The target is a bacterial protein annotated as containing the N-terminal domain of a type I restriction enzyme R protein.

Target sequence: MADISHFIREYQNFQSTFRKTSFDSDNSQYLCNDESQSVLNFDKVLAEKYPDSNVRPKSFDALYVYENIIFCIEFKNQKPSQINNQDICEKLTAGKAELDTLLQSLNIQSNNYNFAYCVAYKKCIEPRDRYKCGIDKGKILFGLKQYKNEGLVKEIFTQDVDFFTKEFKKQFQKELTC

Starting binder sequence: QESRSDRILRRFRFRNYIDLFEDFAEAMGDPGSPDAEYEFDDFFEPFRDEMSAEDLEELRDRFRRR

Structure prediction before any mutation:
Amino acid sequence: MADISHFIREYQNFQSTFRKTSFDSDNSQYLCNDESQSVLNFDKVLAEKYPDSNVRPKSFDALYVYENIIFCIEFKNQKPSQINNQDICEKLTAGKAELDTLLQSLNIQSNNYNFAYCVAYKKCIEPRDRYKCGIDKGKILFGLKQYKNEGLVKEIFTQDVDFFTKEFKKQFQKELTC
Amino acid sequence: QESRSDRILRRFRFRNYIDLFEDFAEAMGDPGSPDAEYEFDDFFEPFRDEMSAEDLEELRDRFRRR
Repeated sequence: MADISHFIREYQNFQSTFRKTSFDSDNSQYLCNDESQSVLNFDKVLAEKYPDSNVRPKSFDALYVYENIIFCIEFKNQKPSQINNQDICEKLTAGKAELDTLLQSLNIQSNNYNFAYCVAYKKCIEPRDRYKCGIDKGKILFGLKQYKNEGLVKEIFTQDVDFFTKEFKKQFQKELTC
Repeated sequence: QESRSDRILRRFRFRNYIDLFEDFAEAMGDPGSPDAEYEFDDFFEPFRDEMSAEDLEELRDRFRRR
């Protein structure tokens, strides 16, 4: 039975960084500047599988693997109030379905892993609203909670990029420079 | 028994609440003020379904000791 390391090796040509996968082409901006950590550029994995963008499923940007946790990461260079709920939900549901298909094609059992969907949105810069922004960070936003309740993924985090920078340092001792 | 990955993800969730707690405690100023328990409960009510009772009580104990 193959494991997630086999999946990463099979797709090693799509190895990337948080910086590259966080690029917002509409605004020519990087949401995260870190180049030190390896992620899989899942958007490009699907672009190779579906060369015609008109039939390509929506999906999340990057995969970060830590032990048996698979972080499925969507970067949004938008404030939470500007993010389209249907778009974010479709990226999770369609993206996870494709990920499960790819894992199964390599004889990797999805149920051996804990999946976490992470929506990393634009940092709150308004200092006087920091308290209110903190409350929003604690909630599962965009109507995503149903997918945790249904068990599509084990966890869902809808947070700004600073949360993920801080938590990767604290939990994995990985220095992210976002 | 909780797996290592379950513990890591729970710690991710709990750490976010610690950061919220620090912001709440700073905004409150004096944790000994009247109705401190009510204000704590009101602030954390939106997270009741996402935070375990054990984790919520740990934050409450931390607030009382400040």

All structures and binding changes here are computational predictions, unconfirmed by measurement.

Problem: If the binder's Phe24→Leu replacement is made, does predicted binding suffer?

Solution: No, it improves, and this becomes the working design. Phe24, on the binder's first helix, only grazes the target's Tyr131, whereas leucine packs against Tyr131, Gly134 and Ile135. The smaller, branched side chain probably fits this hydrophobic helical surface better than a rigid ring. Elsewhere, the binder's Asp19 gains a salt bridge to the target's Lys137 and a hydrogen bond to its Gln159.

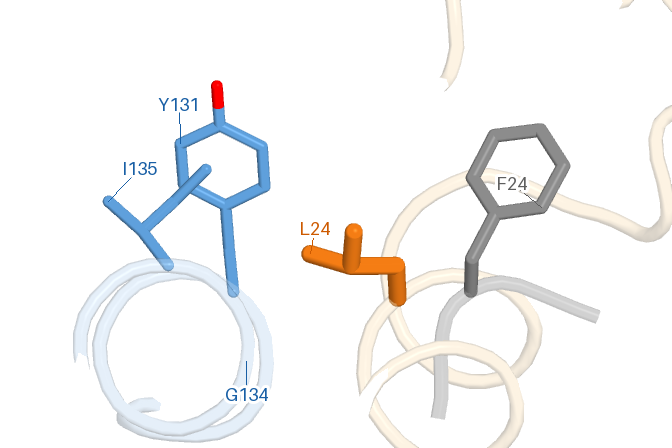
Phe24→Leu beside the target's Tyr131, Gly134 and Ile135, with the old binder overlaid on the new pose, the old side chain gray, the new one orange and target residues blue. Throughout, dashed lines are the polar contacts of just the one model drawn; the text goes by what most predictions agree on, which may be fewer bonds.

Problem: Is the Ser5→Ala design predicted to outperform the working design?

Solution: No, it underperforms, and serine stays. Near the start of the first helix, Ser5 packs on the target's Ile69 and hydrogen-bonds to its Asn114. Alanine touches both but has no hydroxyl for the bond. The binder's Asp19 also loses its new polar contacts, so the cost may not be purely local.

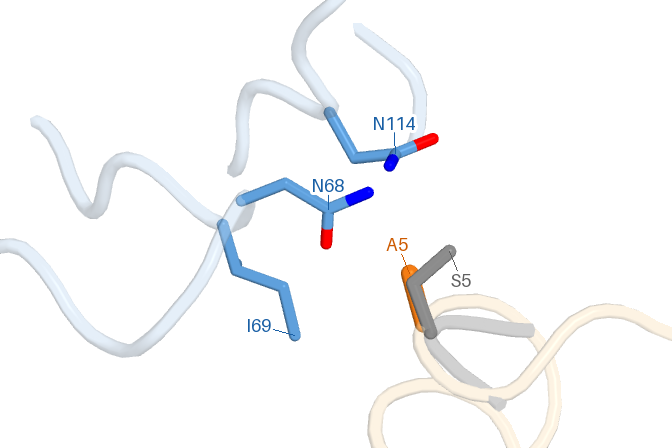
Ser5→Ala with the target's Asn68, Ile69 and Asn114.

Problem: Do the predictions favor or disfavor complex formation after Phe12→Met + Asn16→Ile?

Solution: They favor it, and both join the working design. Midway along the first helix, methionine keeps Phe12's contacts with the target's Phe157 and Glu167, trading Phe163, Phe164 and Phe168 for Phe71 and Gln171. Asn16 hydrogen-bonds to the target's Gln159 and Lys137 backbone, while isoleucine instead packs on Phe157, Gln159 and Phe163. Flexible or branched nonpolar side chains plausibly suit this aromatic patch, though neither replacement can be credited alone.

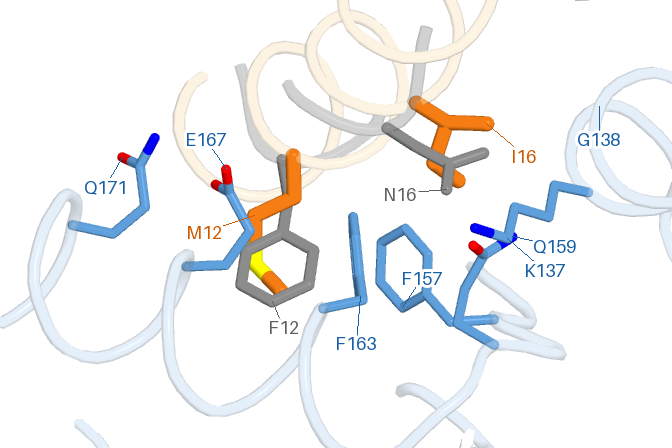
Phe12→Met + Asn16→Ile with the target's Lys137, Gly138, Phe157, Gln159, Phe163, Glu167 and Gln171.

Problem: Determine whether predicted binding rises when Ser5→Ala is made in this new working design.

Solution: No, it stays flat, and serine is kept. Alanine again gives up the hydrogen bond to the target's Asn114 while touching Ile69 and Asn114. That bond thus seems dispensable, and the earlier penalty probably depended on the surrounding interface.

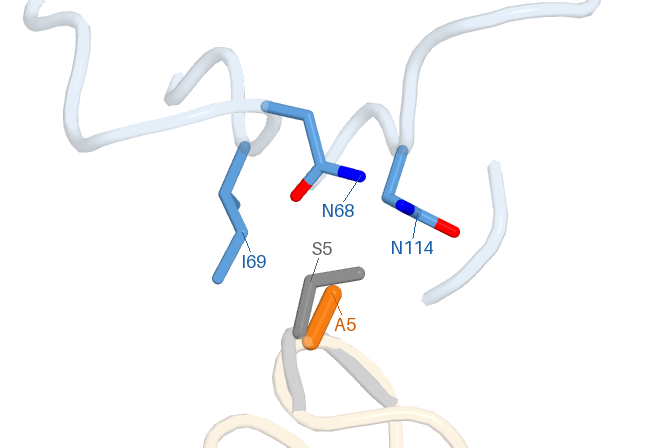
Ser5→Ala near the target's Asn68, Ile69 and Asn114.

Problem: Explain briefly how Asp6→Glu + Pro46→Thr changes predicted binding.

Solution: It boosts binding, and the working design takes both. The longer glutamate loses Asp6's hydrogen bond to the target's Asn114, but keeps the salt bridge to Lys154 and now packs against that lysine. On the binder's second helix, Pro46 has no lasting contact, and threonine just brushes the target's Lys139. Better reach at position 6 or a more regular helix without proline could each explain the gain.

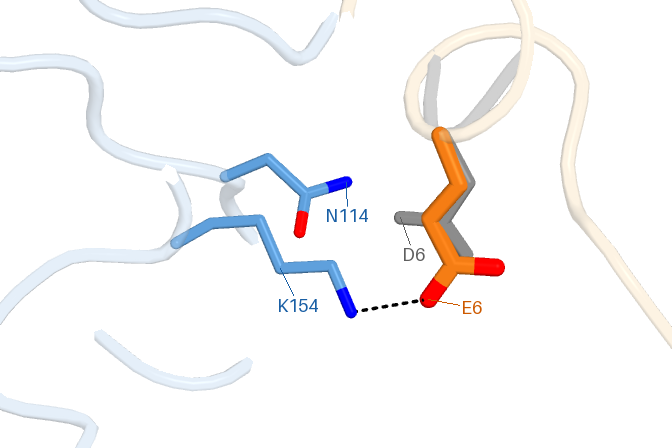
Asp6→Glu with the target's Asn114 and Lys154.

Problem: Would Leu9→Phe + Arg13→Trp be expected to hurt binding?

Solution: No, it holds steady, and neither is adopted. Phenylalanine keeps Leu9's contacts with the target's Ile69, Phe71, Lys154, Glu155 and Phe157, adding Ala116. Tryptophan gives up Arg13's salt bridge to the target's Glu155 and hydrogen bond to the Ile156 backbone. It instead hydrogen-bonds to Glu155, adds packing on Gly138 and Phe157, and removes a positive charge near Lys148. These gains and losses may cancel.

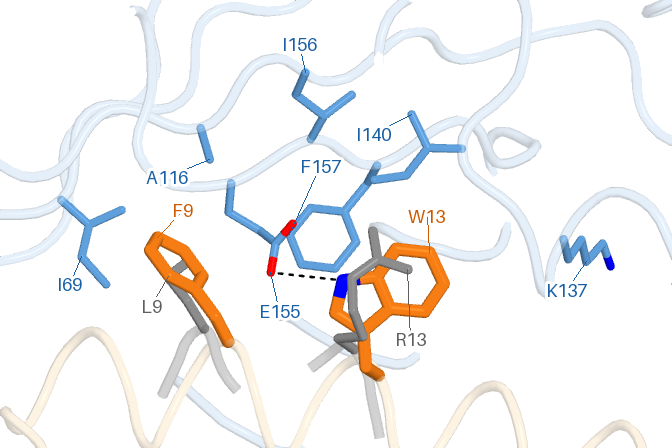
Leu9→Phe + Arg13→Trp with the target's Ile69, Ala116, Lys137, Ile140, Glu155, Ile156 and Phe157.

Problem: Does Leu9→Phe alone beat the working design in predicted binding?

Solution: No, the two are on par, so leucine remains. The ring retains leucine's partners and also reaches the target's Asn114 and Ala116. Leucine apparently already covers this strand surface well enough.

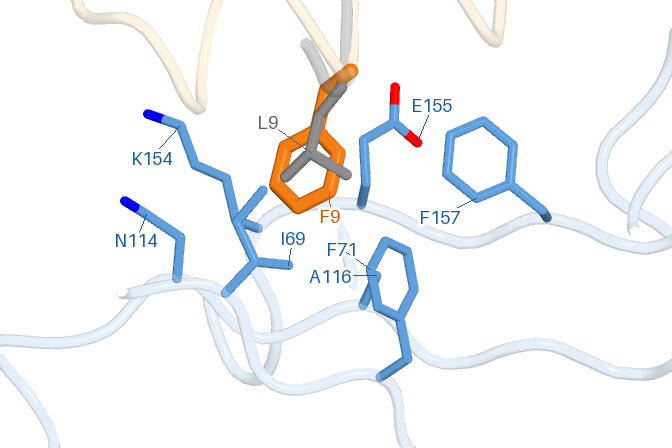
Leu9→Phe with the target's Ile69, Phe71, Asn114, Ala116, Lys154, Glu155 and Phe157.

Problem: Is modelled complex formation favored or disfavored by Ser5→Ala + Asp49→Glu?

Solution: Neither; it is essentially unaffected, and the pair is left out. In this working design, Ser5 packs on the target's Ile69 without a hydrogen bond to Asn114, so alanine, which touches both, has little to lose. Position 49, on the second helix, keeps its charge and makes no stable target contact with either residue.

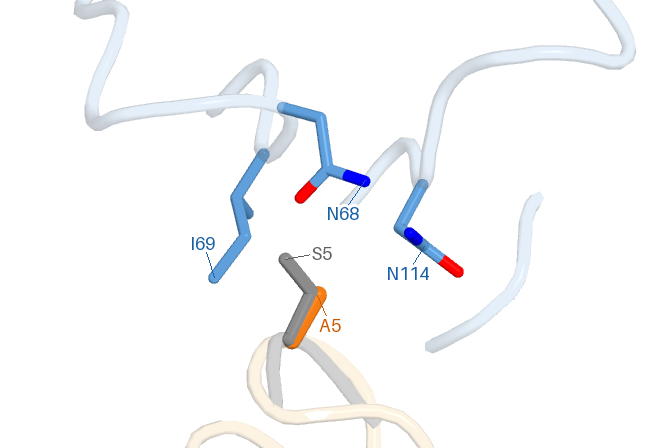
Ser5→Ala alongside the target's Asn68, Ile69 and Asn114.

Problem: Determine whether computed binding rises after Ala27→Glu.

Solution: No, it stays level, and alanine is retained. Late in the first helix, Ala27 only skims the target's Tyr131. Glutamate forms a salt bridge to the target's Lys132 but also approaches its negative Asp129, so attraction and repulsion may offset each other.

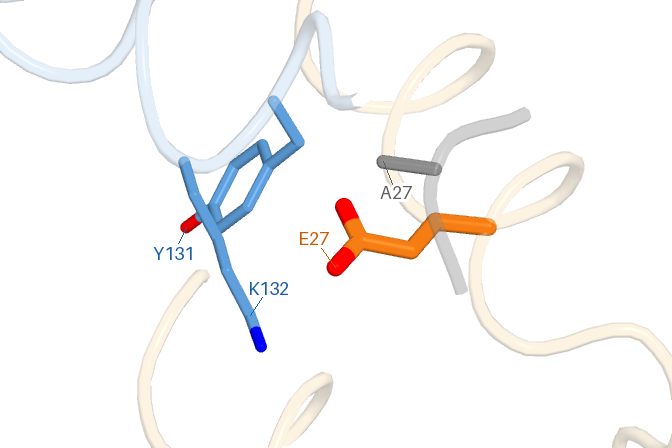
Ala27→Glu with the target's Tyr131 and Lys132.

Problem: What does Ile16→Leu + Leu20→Trp do to predicted binding?

Solution: It erodes binding, and the working design stands. Leucine at 16 keeps the target's Phe157, Gln159 and Phe163 but loses isoleucine's contact with Gly138. Tryptophan at 20 touches the same target residues as leucine, Gly134 and Ile135, while the binder's Phe47 loses its contact with Ile135. The large ring may crowd this surface, but either replacement could be responsible.

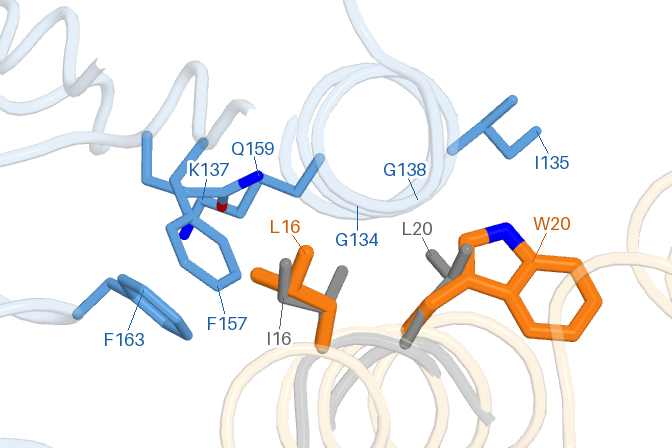
Ile16→Leu + Leu20→Trp with the target's Gly134, Ile135, Lys137, Gly138, Phe157, Gln159 and Phe163.

Problem: If Tyr17→Phe + Ala27→Glu is made, does modelled binding suffer?

Solution: No, it holds about steady, and neither is carried forward. On the first helix, either ring at 17 rests on the target's Gly138. Glu27 again lies near the target's Asp129, this time without bridging to Lys132, suggesting that charge at this edge matters little.

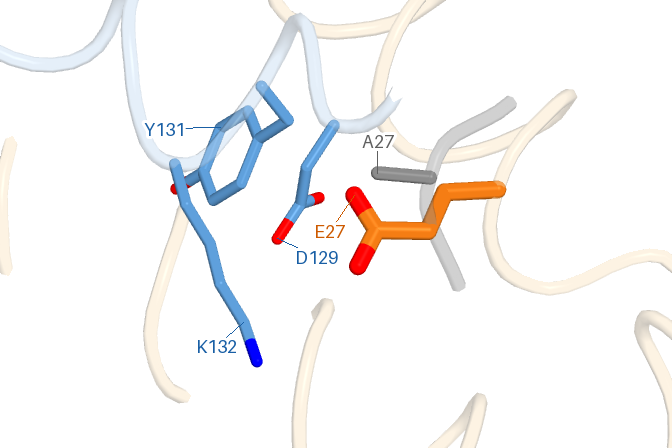
Ala27→Glu with the target's Asp129, Tyr131 and Lys132.

Problem: Is Arg13→Trp + Tyr17→Phe predicted to outperform the working design?

Solution: No, performance is comparable, and the working design is unchanged. Tryptophan spreads across the target's Gly138, Lys139, Ile140, Glu155 and Phe157, hydrogen-bonding to Glu155 and the Ile156 backbone. This may compensate for arginine's lost salt bridge. Phenylalanine preserves the contact with the target's Gly138.

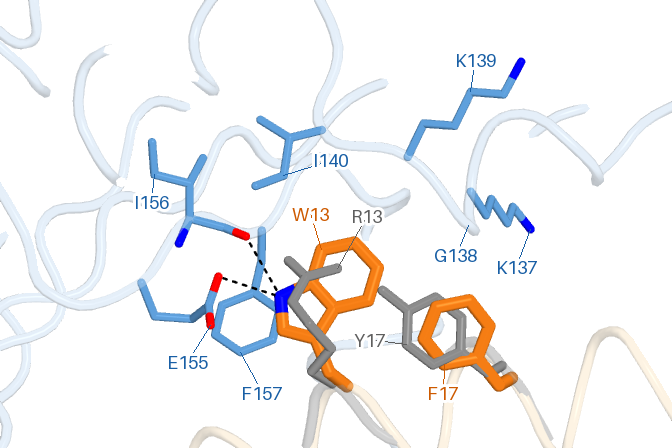
Arg13→Trp + Tyr17→Phe with the target's Lys137, Gly138, Lys139, Ile140, Glu155, Ile156 and Phe157.

Problem: Does Tyr17→Phe alone favor or disfavor the predicted complex?

Solution: Neither, so tyrosine stays. Both rings pack on the target's Gly138, where the absence of a side chain lets them approach the backbone. The hydroxyl appears to contribute little.

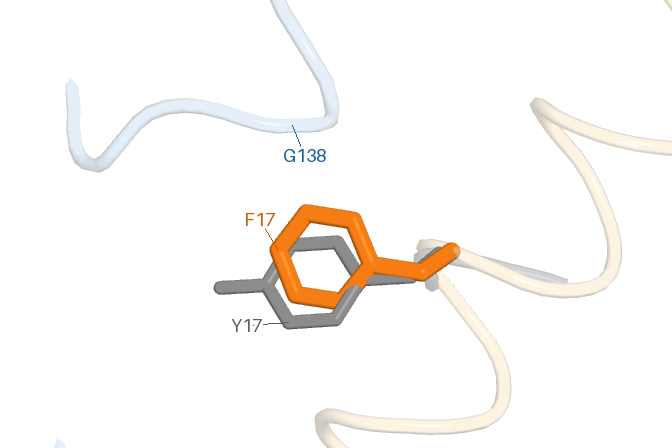
Tyr17→Phe with the target's Gly138.

Problem: Determine whether predicted binding rises after Tyr17→Asn + Asp23→Gly.

Solution: No, it falls sharply, and the pair is discarded. Asparagine loses the ring's packing on the target's Gly138, and glycine loses Asp23's faint contacts with the target's Arg130 and Lys137. So few lost contacts hardly explain so large a drop. Both new residues are poor helix formers and may destabilize the first helix, but their effects cannot be separated.

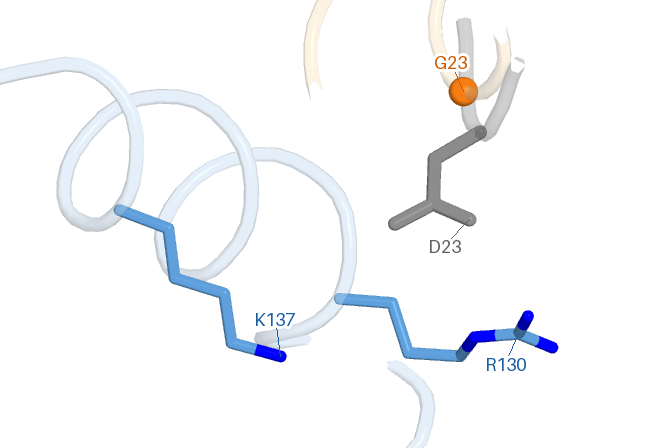
Asp23→Gly with the target's Arg130 and Lys137.

Problem: Explain how Tyr38→Arg changes expected binding.

Solution: It leaves binding much as it is, and tyrosine is kept. Neither residue at this second-helix position contacts the target consistently, which probably explains why the added charge is tolerated.

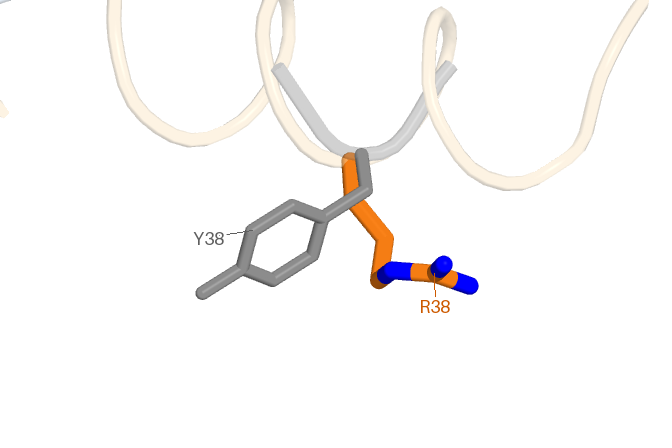
Tyr38→Arg, with no target residue close enough to be drawn.

The best design overall carries Asp6→Glu + Phe12→Met + Asn16→Ile + Phe24→Leu + Pro46→Thr. It is predicted to bind far better than the starting binder, with a confidently modelled interface.

Final binder sequence: QESRSERILRRMRFRIYIDLFEDLAEAMGDPGSPDAEYEFDDFFETFRDEMSAEDLEELRDRFRRR

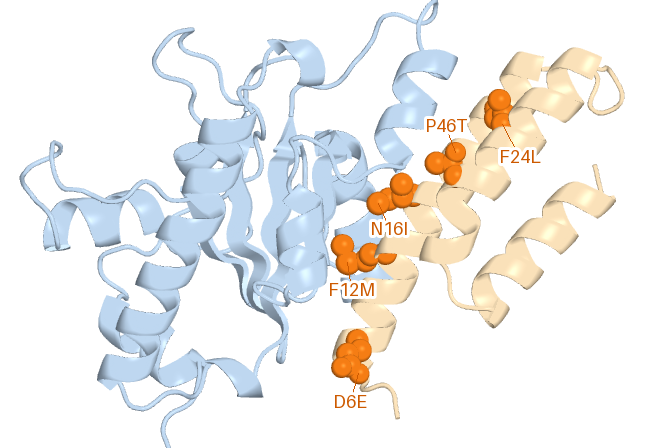
The whole final complex, with the target pale blue, the binder pale orange and side chains that differ from the start as orange spheres.

The predictions favor a nonpolar stripe along the binder's first helix. Ile8, Leu9, Met12 and Ile16 cover the target's Ile69, Phe71, Phe157, Phe163 and Phe172. Leu20 and Leu24, helped by Phe47 on the second helix, cover the target's helix from Tyr131 to Gly138. Medium-sized hydrophobic side chains serve well at 9, 12, 16, 20 and 24, and either tyrosine or phenylalanine suits 17.

Around this stripe, the model pairs the binder's Arg4, Glu6, Arg13, Arg15, Glu26 and Glu50 with the target's Glu67, Lys154, Glu155, Glu167, Arg130 and Lys145, respectively. Larger rings at 9 and 13 and an acid at 27 bring no predicted gain, and alanine at 5 is neutral at best. The predictions argue against combining leucine at 16 with tryptophan at 20, and most strongly against combining asparagine at 17 with glycine at 23.